Mutations in a minibinder against a DUF2116 family Zn-ribbon domain-containing protein from Campylobacterota

Target sequence: MSNCPYCGKKIPMNKAFCSKSCKENYFQMVAIQIPQPFLKRIFIFCTLEQREIEIENFAKRHGWEHELVKKKINDYAIKFGYEE

Starting binder sequence: SLMSPEDVIMRIVDQTEGVSSDAGLKAIIAENIKLVDLKELMKKVREVQKHVHHSRKLRRLMRLIKEVVRANGGGDNQ

A model of the two together, with the target as the first chain:
């Protein structure tokens, strides 16, 4: 058993991703670049509402899918201790 | 010239990554608060505290910043 690189669910060893959707999302998400100063600023200095606006605007500026940007930002925030 | 409170808080967050002890955190904070107006820093820290209650790391850092600032500004109560 291995874990899907996008969603983390267990999958058979002969599969790279649990679905075509996970594969597509994974490669889109890898292309997303979250600058550390941006990540820190939105979690330290923004209210929840302001942070959601900043994430939306960031995704629009770079032409990235909002939900993928949000997922990557939230994963990083947990990793670096800005969220529980 | 003095740095903005936001920039000093960012420096503290950057420099304290991987530091686990209160003594180590306070030492880093003490060096950085020399770069900023302490009244403006305290005002910004109080604003930040409204948003960071869901992070033990950030709550701890904001508390320790206030402690170090108060220790350096204790002359206000003399």
């Amino acid at each position: 058993m291995s874990n899907c690189p996008y969603c983390g669910k267990k999958i058979p060893m002969n599969k790279a991703f649990c679905s075509k959707s996970c594969k597509e999302n994974y490669f889109q998400m890898v292309a997303i670049q979250i600058p550390q100063p941006f990540l820190k600023r939105i979690f330290i200095f923004c209210t929840l509402e302001q942070r959601e606006i900043e994430i939306e605007n960031f995704a629009k500026r770079h032409g990235w899918e909002h939900e993928l940007v949000k997922k990557k930002i939230n994963d990083y925030a947990i990793k670096f201790g800005y969220e529980e | 010239s003095l740095m903005s409170p936001e920039d000093v808080i960012m420096r503290i967050v950057d420099q304290t990554e991987g530091v686990s002890s209160d003594a180590g955190l306070k030492a880093i904070i003490a060096e950085n608060i020399k770069l900023v107006d302490l009244k403006e820093l305290m005002k910004k820290v109080r604003e930040v505290q409204k948003h960071v209650h869901h992070s033990r790391k950030l709550r701890r850092l904001m508390r320790l910043i206030k402690e170090v600032v108060r220790a350096n500004g204790g002359g206000d109560n003399q």

All structures and binding effects described here are computed, and only experiments could confirm them.

1. The first candidate carries two mutations in the binder's fourth helix, L58I and R59K. Leu58 packs against the target's Ile44 and Tyr82, while Arg59 has no lasting contact. The pair is predicted to improve binding and becomes the baseline. Ile58 keeps the same partners, Lys59 stays free, and the binder's His51 gains contact with target Phe45. Isoleucine may fit this hydrophobic patch better, but neither mutation can be credited alone.

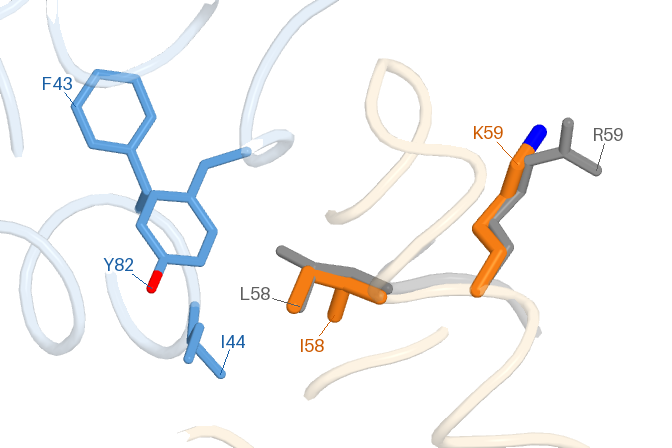
L58I and R59K near target Phe43, Ile44 and Tyr82, with old side chains in gray, new ones in orange and target residues in blue. In every panel, a dashed line is a polar contact in that particular model; the text follows the consensus of the predictions, so the two can differ.

2. K44E reverses a charge in the binder's third helix, where Lys44 lies against target Phe45. The candidate scores far below the baseline and has no reliably modelled pose. Lysine can lay its long hydrocarbon stem along an aromatic ring, and the shorter, negative glutamate is probably a poor substitute.

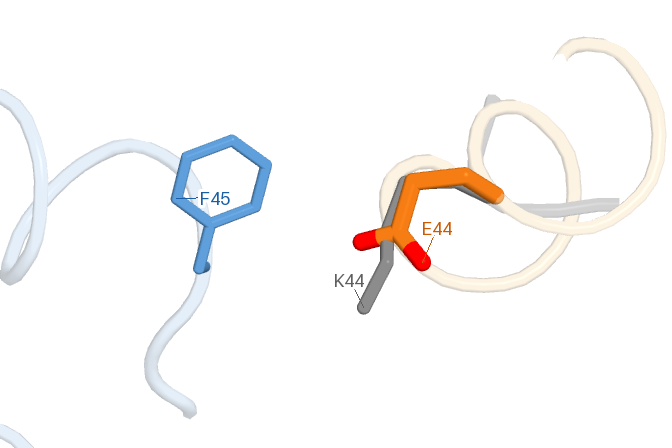
K44E beside target Phe45.

3. I9V and V52L are made together. Ile9, in the binder's first helix, packs on target Phe45, and the loop residue Val52 only grazes target Phe43 and Ile44. Predicted binding is essentially unchanged, so the baseline stands. Val9 still reaches Phe45, while Leu52 has no stable partner. Gains elsewhere, including a salt bridge from binder Glu6 to target Arg41, may offset lost packing against the target's Lys40 and Ile44.

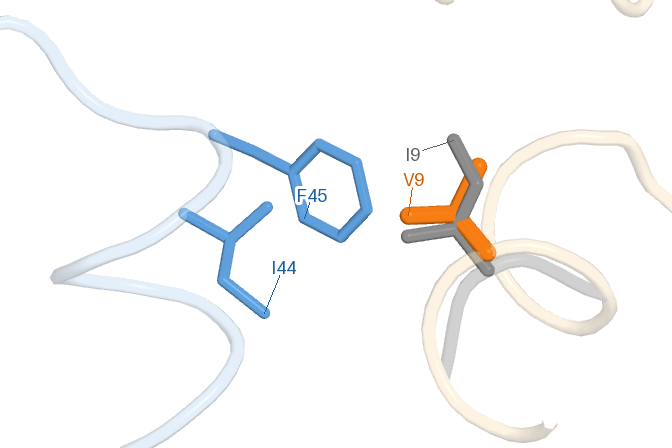
I9V with target Ile44 and Phe45.

4. I9L replaces the same isoleucine, which rests on target Phe45, with its isomer. The mutation is predicted to impair binding and is dropped. No dependable pose emerges. Since the two residues have the same size and similar hydrophobicity, side-chain shape probably matters here.

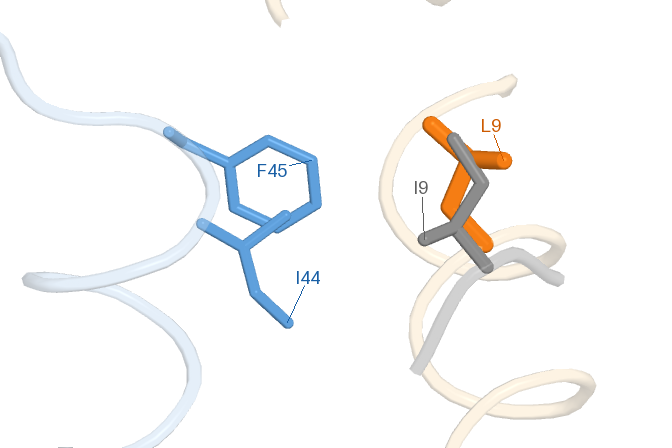
I9L with target Ile44 and Phe45.

5. The next candidate combines D14L and K57R. In the binder's first helix, Asp14 forms a salt bridge with target Lys40; in the fourth, Lys57 hydrogen-bonds to the backbone of target Phe80. It scores far below the baseline, and its placement is uncertain. Leucine cannot pair with a lysine's charge, and arginine's broad tip may suit the backbone site poorly. Either change, or both, could be responsible.

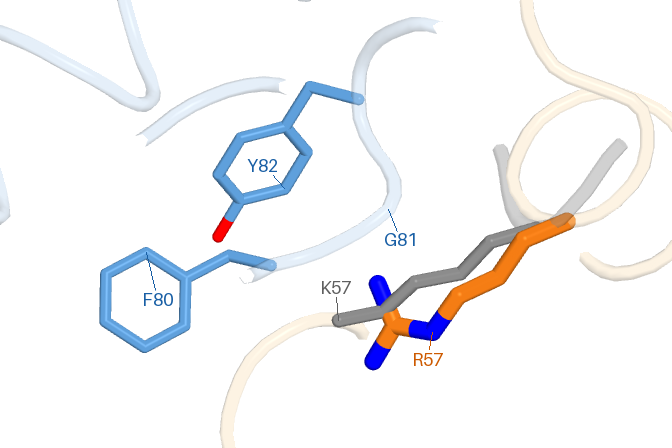
K57R with target Phe80, Gly81 and Tyr82.

6. K44M puts an uncharged chain of similar length in place of the binder lysine that leans on target Phe45. It is predicted to impair binding severely, again leaving no trustworthy pose. A flexible hydrophobic chain thus seems insufficient. Both methionine and glutamate lack lysine's positive charge, which may matter, although the contacts do not show why.

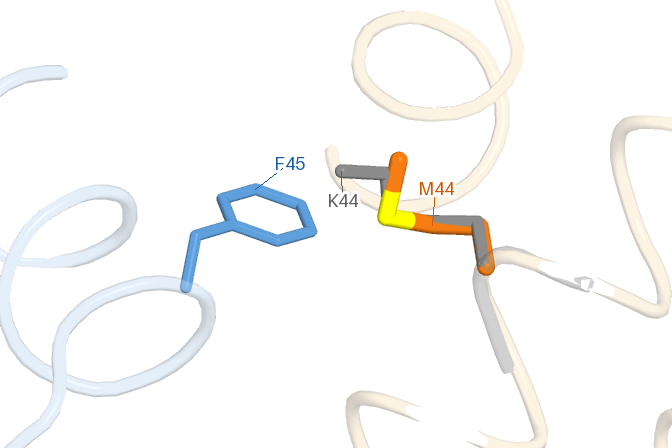
K44M near target Phe45, with the variant laid onto the earlier design's pose.

7. D14S, made alone, alters the binder aspartate that forms the salt bridge to target Lys40. The candidate scores about level with the baseline and is not adopted. Ser14 hydrogen-bonds to the same lysine, which suggests that a neutral polar partner can serve about as well as a charged one.

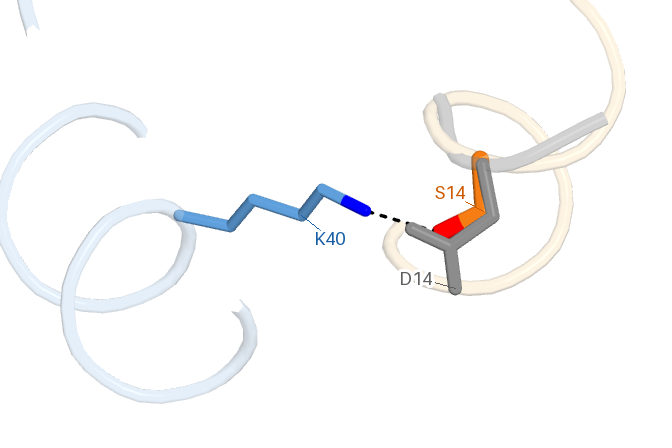
D14S facing target Lys40.

8. S55D changes a binder loop serine that hydrogen-bonds to the backbone of target Gly81 and packs against Tyr82. This candidate scores below the baseline and cannot be placed with confidence. Aspartate lacks serine's hydroxyl donor and would bring negative charge near the target's Glu83 and Glu84, both plausible penalties.

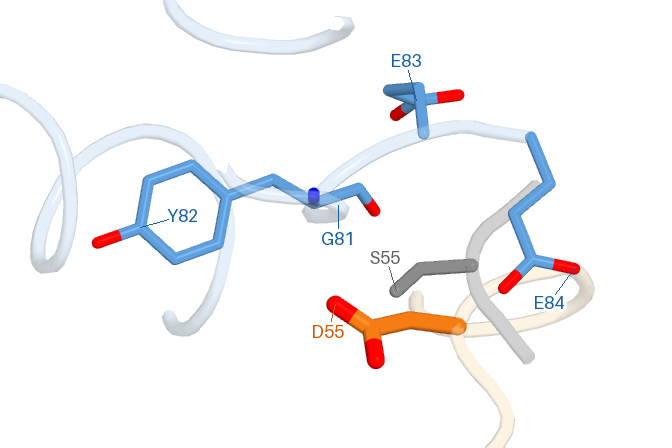
S55D with target Gly81, Tyr82, Glu83 and Glu84.

9. I9F and H51S enlarge one binder residue and shrink another. Ile9 touches target Phe45, while His51, in the third helix, hydrogen-bonds to the backbone of target Ile44 and packs on Phe45 and Cys46. Together the mutations are predicted to improve binding, and both enter the baseline. Phe9 spans target Ile44 and Phe45, whereas Ser51 merely brushes Thr47.

The binder's neighbouring residues rearrange too. Val52 settles on target Cys46 and Thr47, and His54 takes over the bond to the Ile44 backbone while losing one to Glu84. Val13 and Val48 lose contact with target Ile44. The smaller serine may let the loop seat differently, though its effect cannot be separated from that of Phe9.

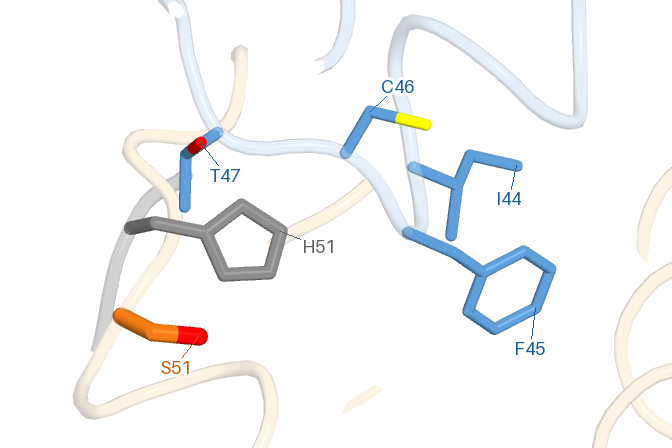
H51S with target Ile44, Phe45, Cys46 and Thr47.

10. E6V introduces a short hydrophobic residue into the binder's first helix, where Glu6 packs on target Phe45. The candidate scores far below the baseline. The binder adopts a different pose, with Val6 against target Phe27. Glutamate may help define the original orientation by covering Phe45 with its stem while keeping a charged tip toward water.

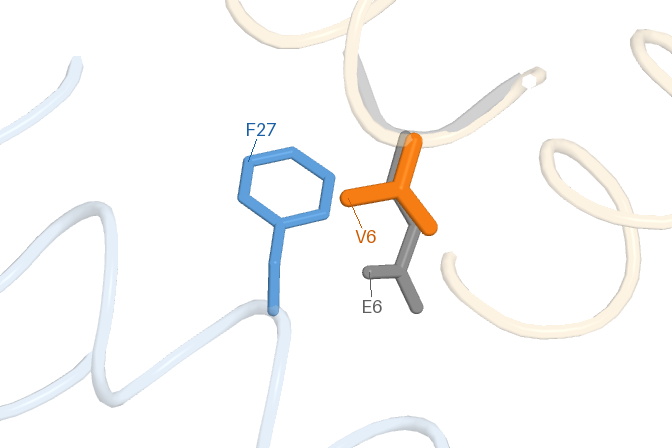
E6V near target Phe27, with the old binder laid onto the new pose.

11. V52A is paired with R56K. The binder's Val52 packs on target Cys46 and Thr47, and Arg56, in the fourth helix, holds target Glu84 through a backbone hydrogen bond and a salt bridge. The pair is predicted to impair binding greatly. Ala52 makes only glancing contact with target Ile44 and Cys46, and Lys56 keeps the backbone bond but loses the salt bridge. Either loss could contribute to the decline.

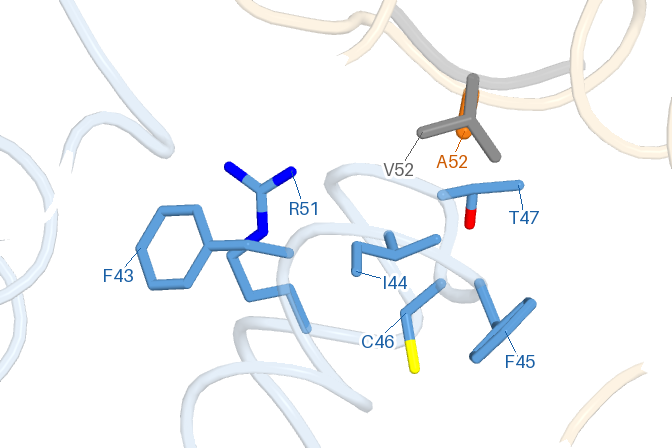
V52A with target Phe43, Ile44, Phe45, Cys46, Thr47 and Arg51.

12. K57P places proline in the binder's fourth helix, where Lys57 bonds to the backbone of target Phe80 and lies against Gly81. The result scores far below the baseline, with no well-defined pose. Proline cannot donate that hydrogen bond and may also distort the helix. Together with the earlier arginine candidate, this hints that lysine fits the site closely.

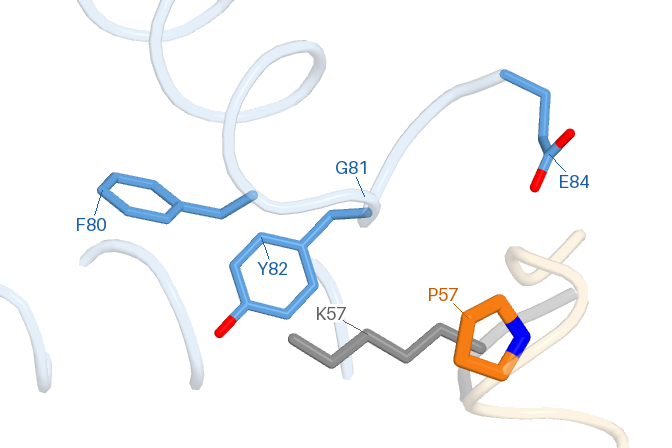
K57P with target Phe80, Gly81, Tyr82 and Glu84.

13. K44F and V48L enlarge two residues a turn apart in the binder's third helix, both of which pack on target Phe45. The combination is predicted to impair binding sharply, and no reliable pose is found. Crowding around the ring is possible, as is a penalty for again removing the binder's Lys44, but this candidate cannot distinguish the two.

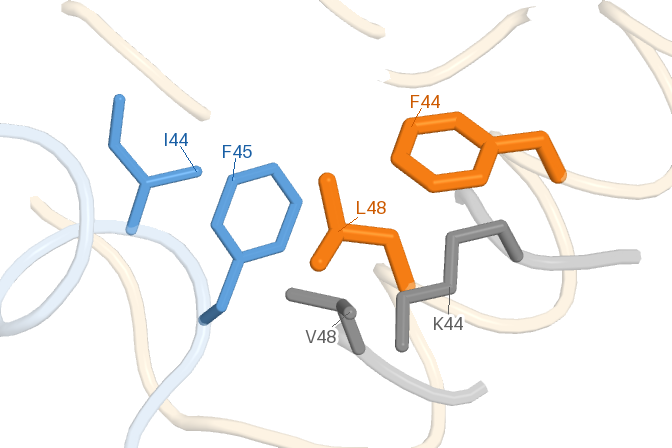
V48L and K44F with target Ile44 and Phe45.

14. E6W and I58V alter separate parts of the binder. Glu6 touches target Phe45, and Ile58 rests on target Ile44 and Tyr82. The candidate scores far below the baseline and lacks a credible pose. Tryptophan, like valine before it, removes the charge at position 6, while Val58 may underfill its hydrophobic site. How the loss divides between them is unknown.

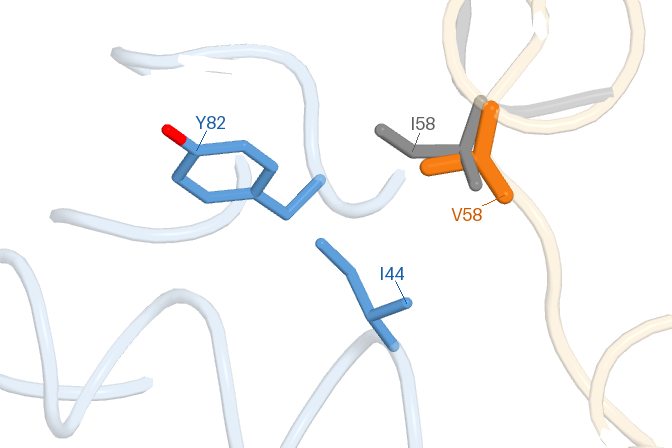
I58V near target Ile44 and Tyr82, with the variant laid onto the earlier design's pose.

15. V48L is now made alone, lengthening the binder valine that packs on target Phe45. It is predicted to improve binding and joins the baseline. Leu48 stays on Phe45, and the binder's Met10 loses a contact with target Pro37. Leucine may cover the ring more fully, and it generally favors helices more than valine does. The decline in candidate 13 therefore probably came from K44F, either itself or through crowding with Leu48.

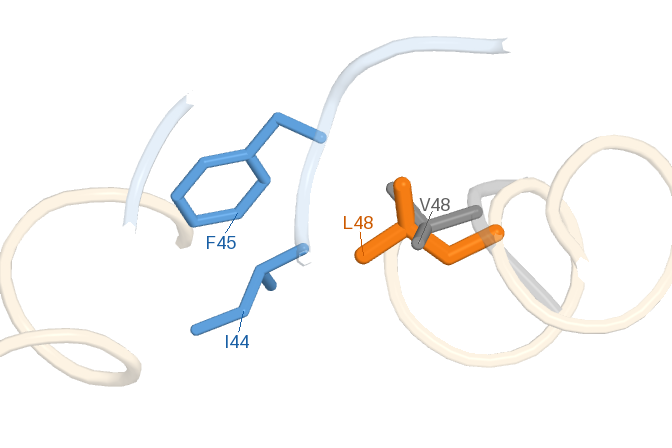
V48L with target Ile44 and Phe45.

16. F9I restores the starting residue at binder position 9, where the phenylalanine now packs only on target Ile44. The candidate scores above the baseline and replaces it. Ile9 returns to target Phe45, the binder's Glu17 gains a hydrogen bond to target Tyr82, and Val52 trades target Thr47 for Phe45. Binder Ile58 loses contact with target Ile44. With Leu48 present, the smaller isoleucine may fit around Phe45 more easily, so a residue accepted as part of a pair need not remain the best choice.

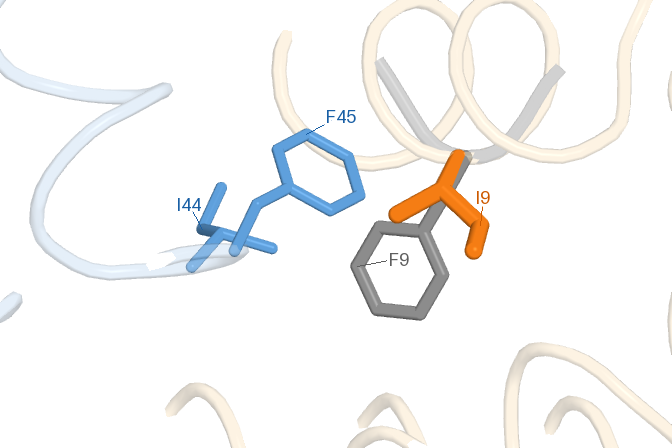
F9I with target Ile44 and Phe45.

17. V52I is combined with A71E. The binder's loop residue Val52 packs on target Phe45 and Cys46, while Ala71, in the fourth helix, has no persistent target contact. Predicted binding stays about the same, and neither mutation is kept. Ile52 extends the packing to target Thr47, and Glu71 remains without a partner. An added contact does not necessarily bring a predicted gain.

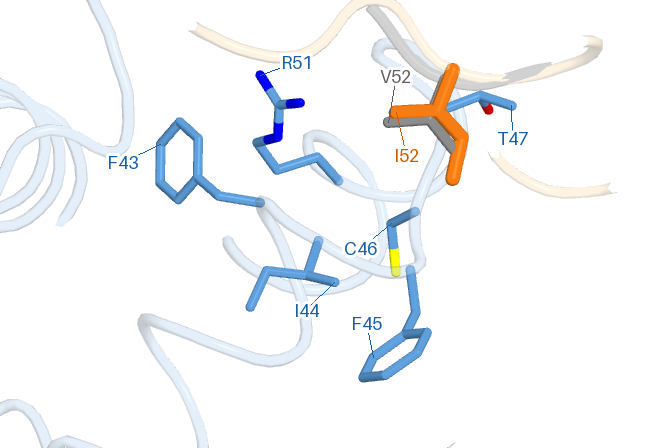
V52I with target Phe43, Ile44, Phe45, Cys46, Thr47 and Arg51.

The best design overall is candidate 16, which differs from the start by V48L, H51S, L58I and R59K. It scores far above the starting binder, and its interface is predicted with confidence.

Final binder sequence: SLMSPEDVIMRIVDQTEGVSSDAGLKAIIAENIKLVDLKELMKKVRELQKSVHHSRKIKRLMRLIKEVVRANGGGDNQ

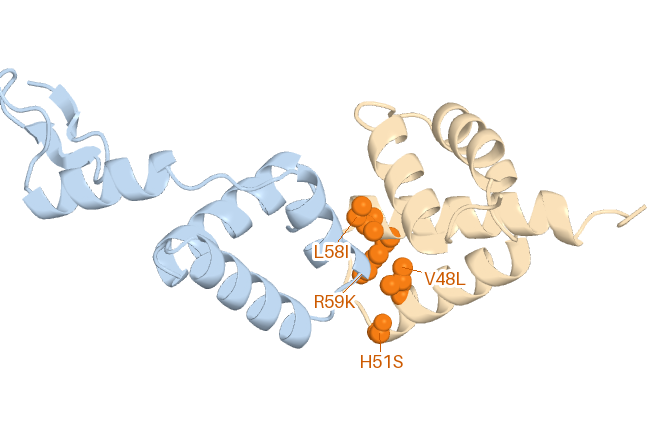
The whole final complex, with the target in pale blue, the binder in pale orange and the side chains that differ from the start as orange spheres.

The predictions favor a binder that surrounds the target's Phe45 with well-fitted, largely aliphatic surfaces: Ile9, Met10, Leu48, Val52 and the stems of Glu6 and Lys44. Shape appears to count, since isoleucine is preferred to leucine at binder position 9 and, with Leu48 present, to phenylalanine. Binder Val13 and Ile58 extend the hydrophobic cover toward target Ile44 and Tyr82.

Around this core, the modelled interface calls for specific polar partners. Target Lys40 accepts aspartate or serine at binder position 14, and target Tyr82 bonds to Glu17. The binder's His54, Ser55 and Lys57 engage the backbone at target Ile44, Gly81 and Phe80 respectively, and the backbone of Arg56 holds target Glu84. Serine at binder position 51 is compatible with this arrangement, though it was never tested alone.

The predictions disfavor replacing the binder's Lys44 or Glu6 with hydrophobic residues, even though both touch an aromatic ring. They also argue against negative charge at binder positions 44 and 55 and proline at 57. D14L with K57R, V52A with R56K, and E6W with I58V are disfavored as pairs, with the share of each mutation unresolved.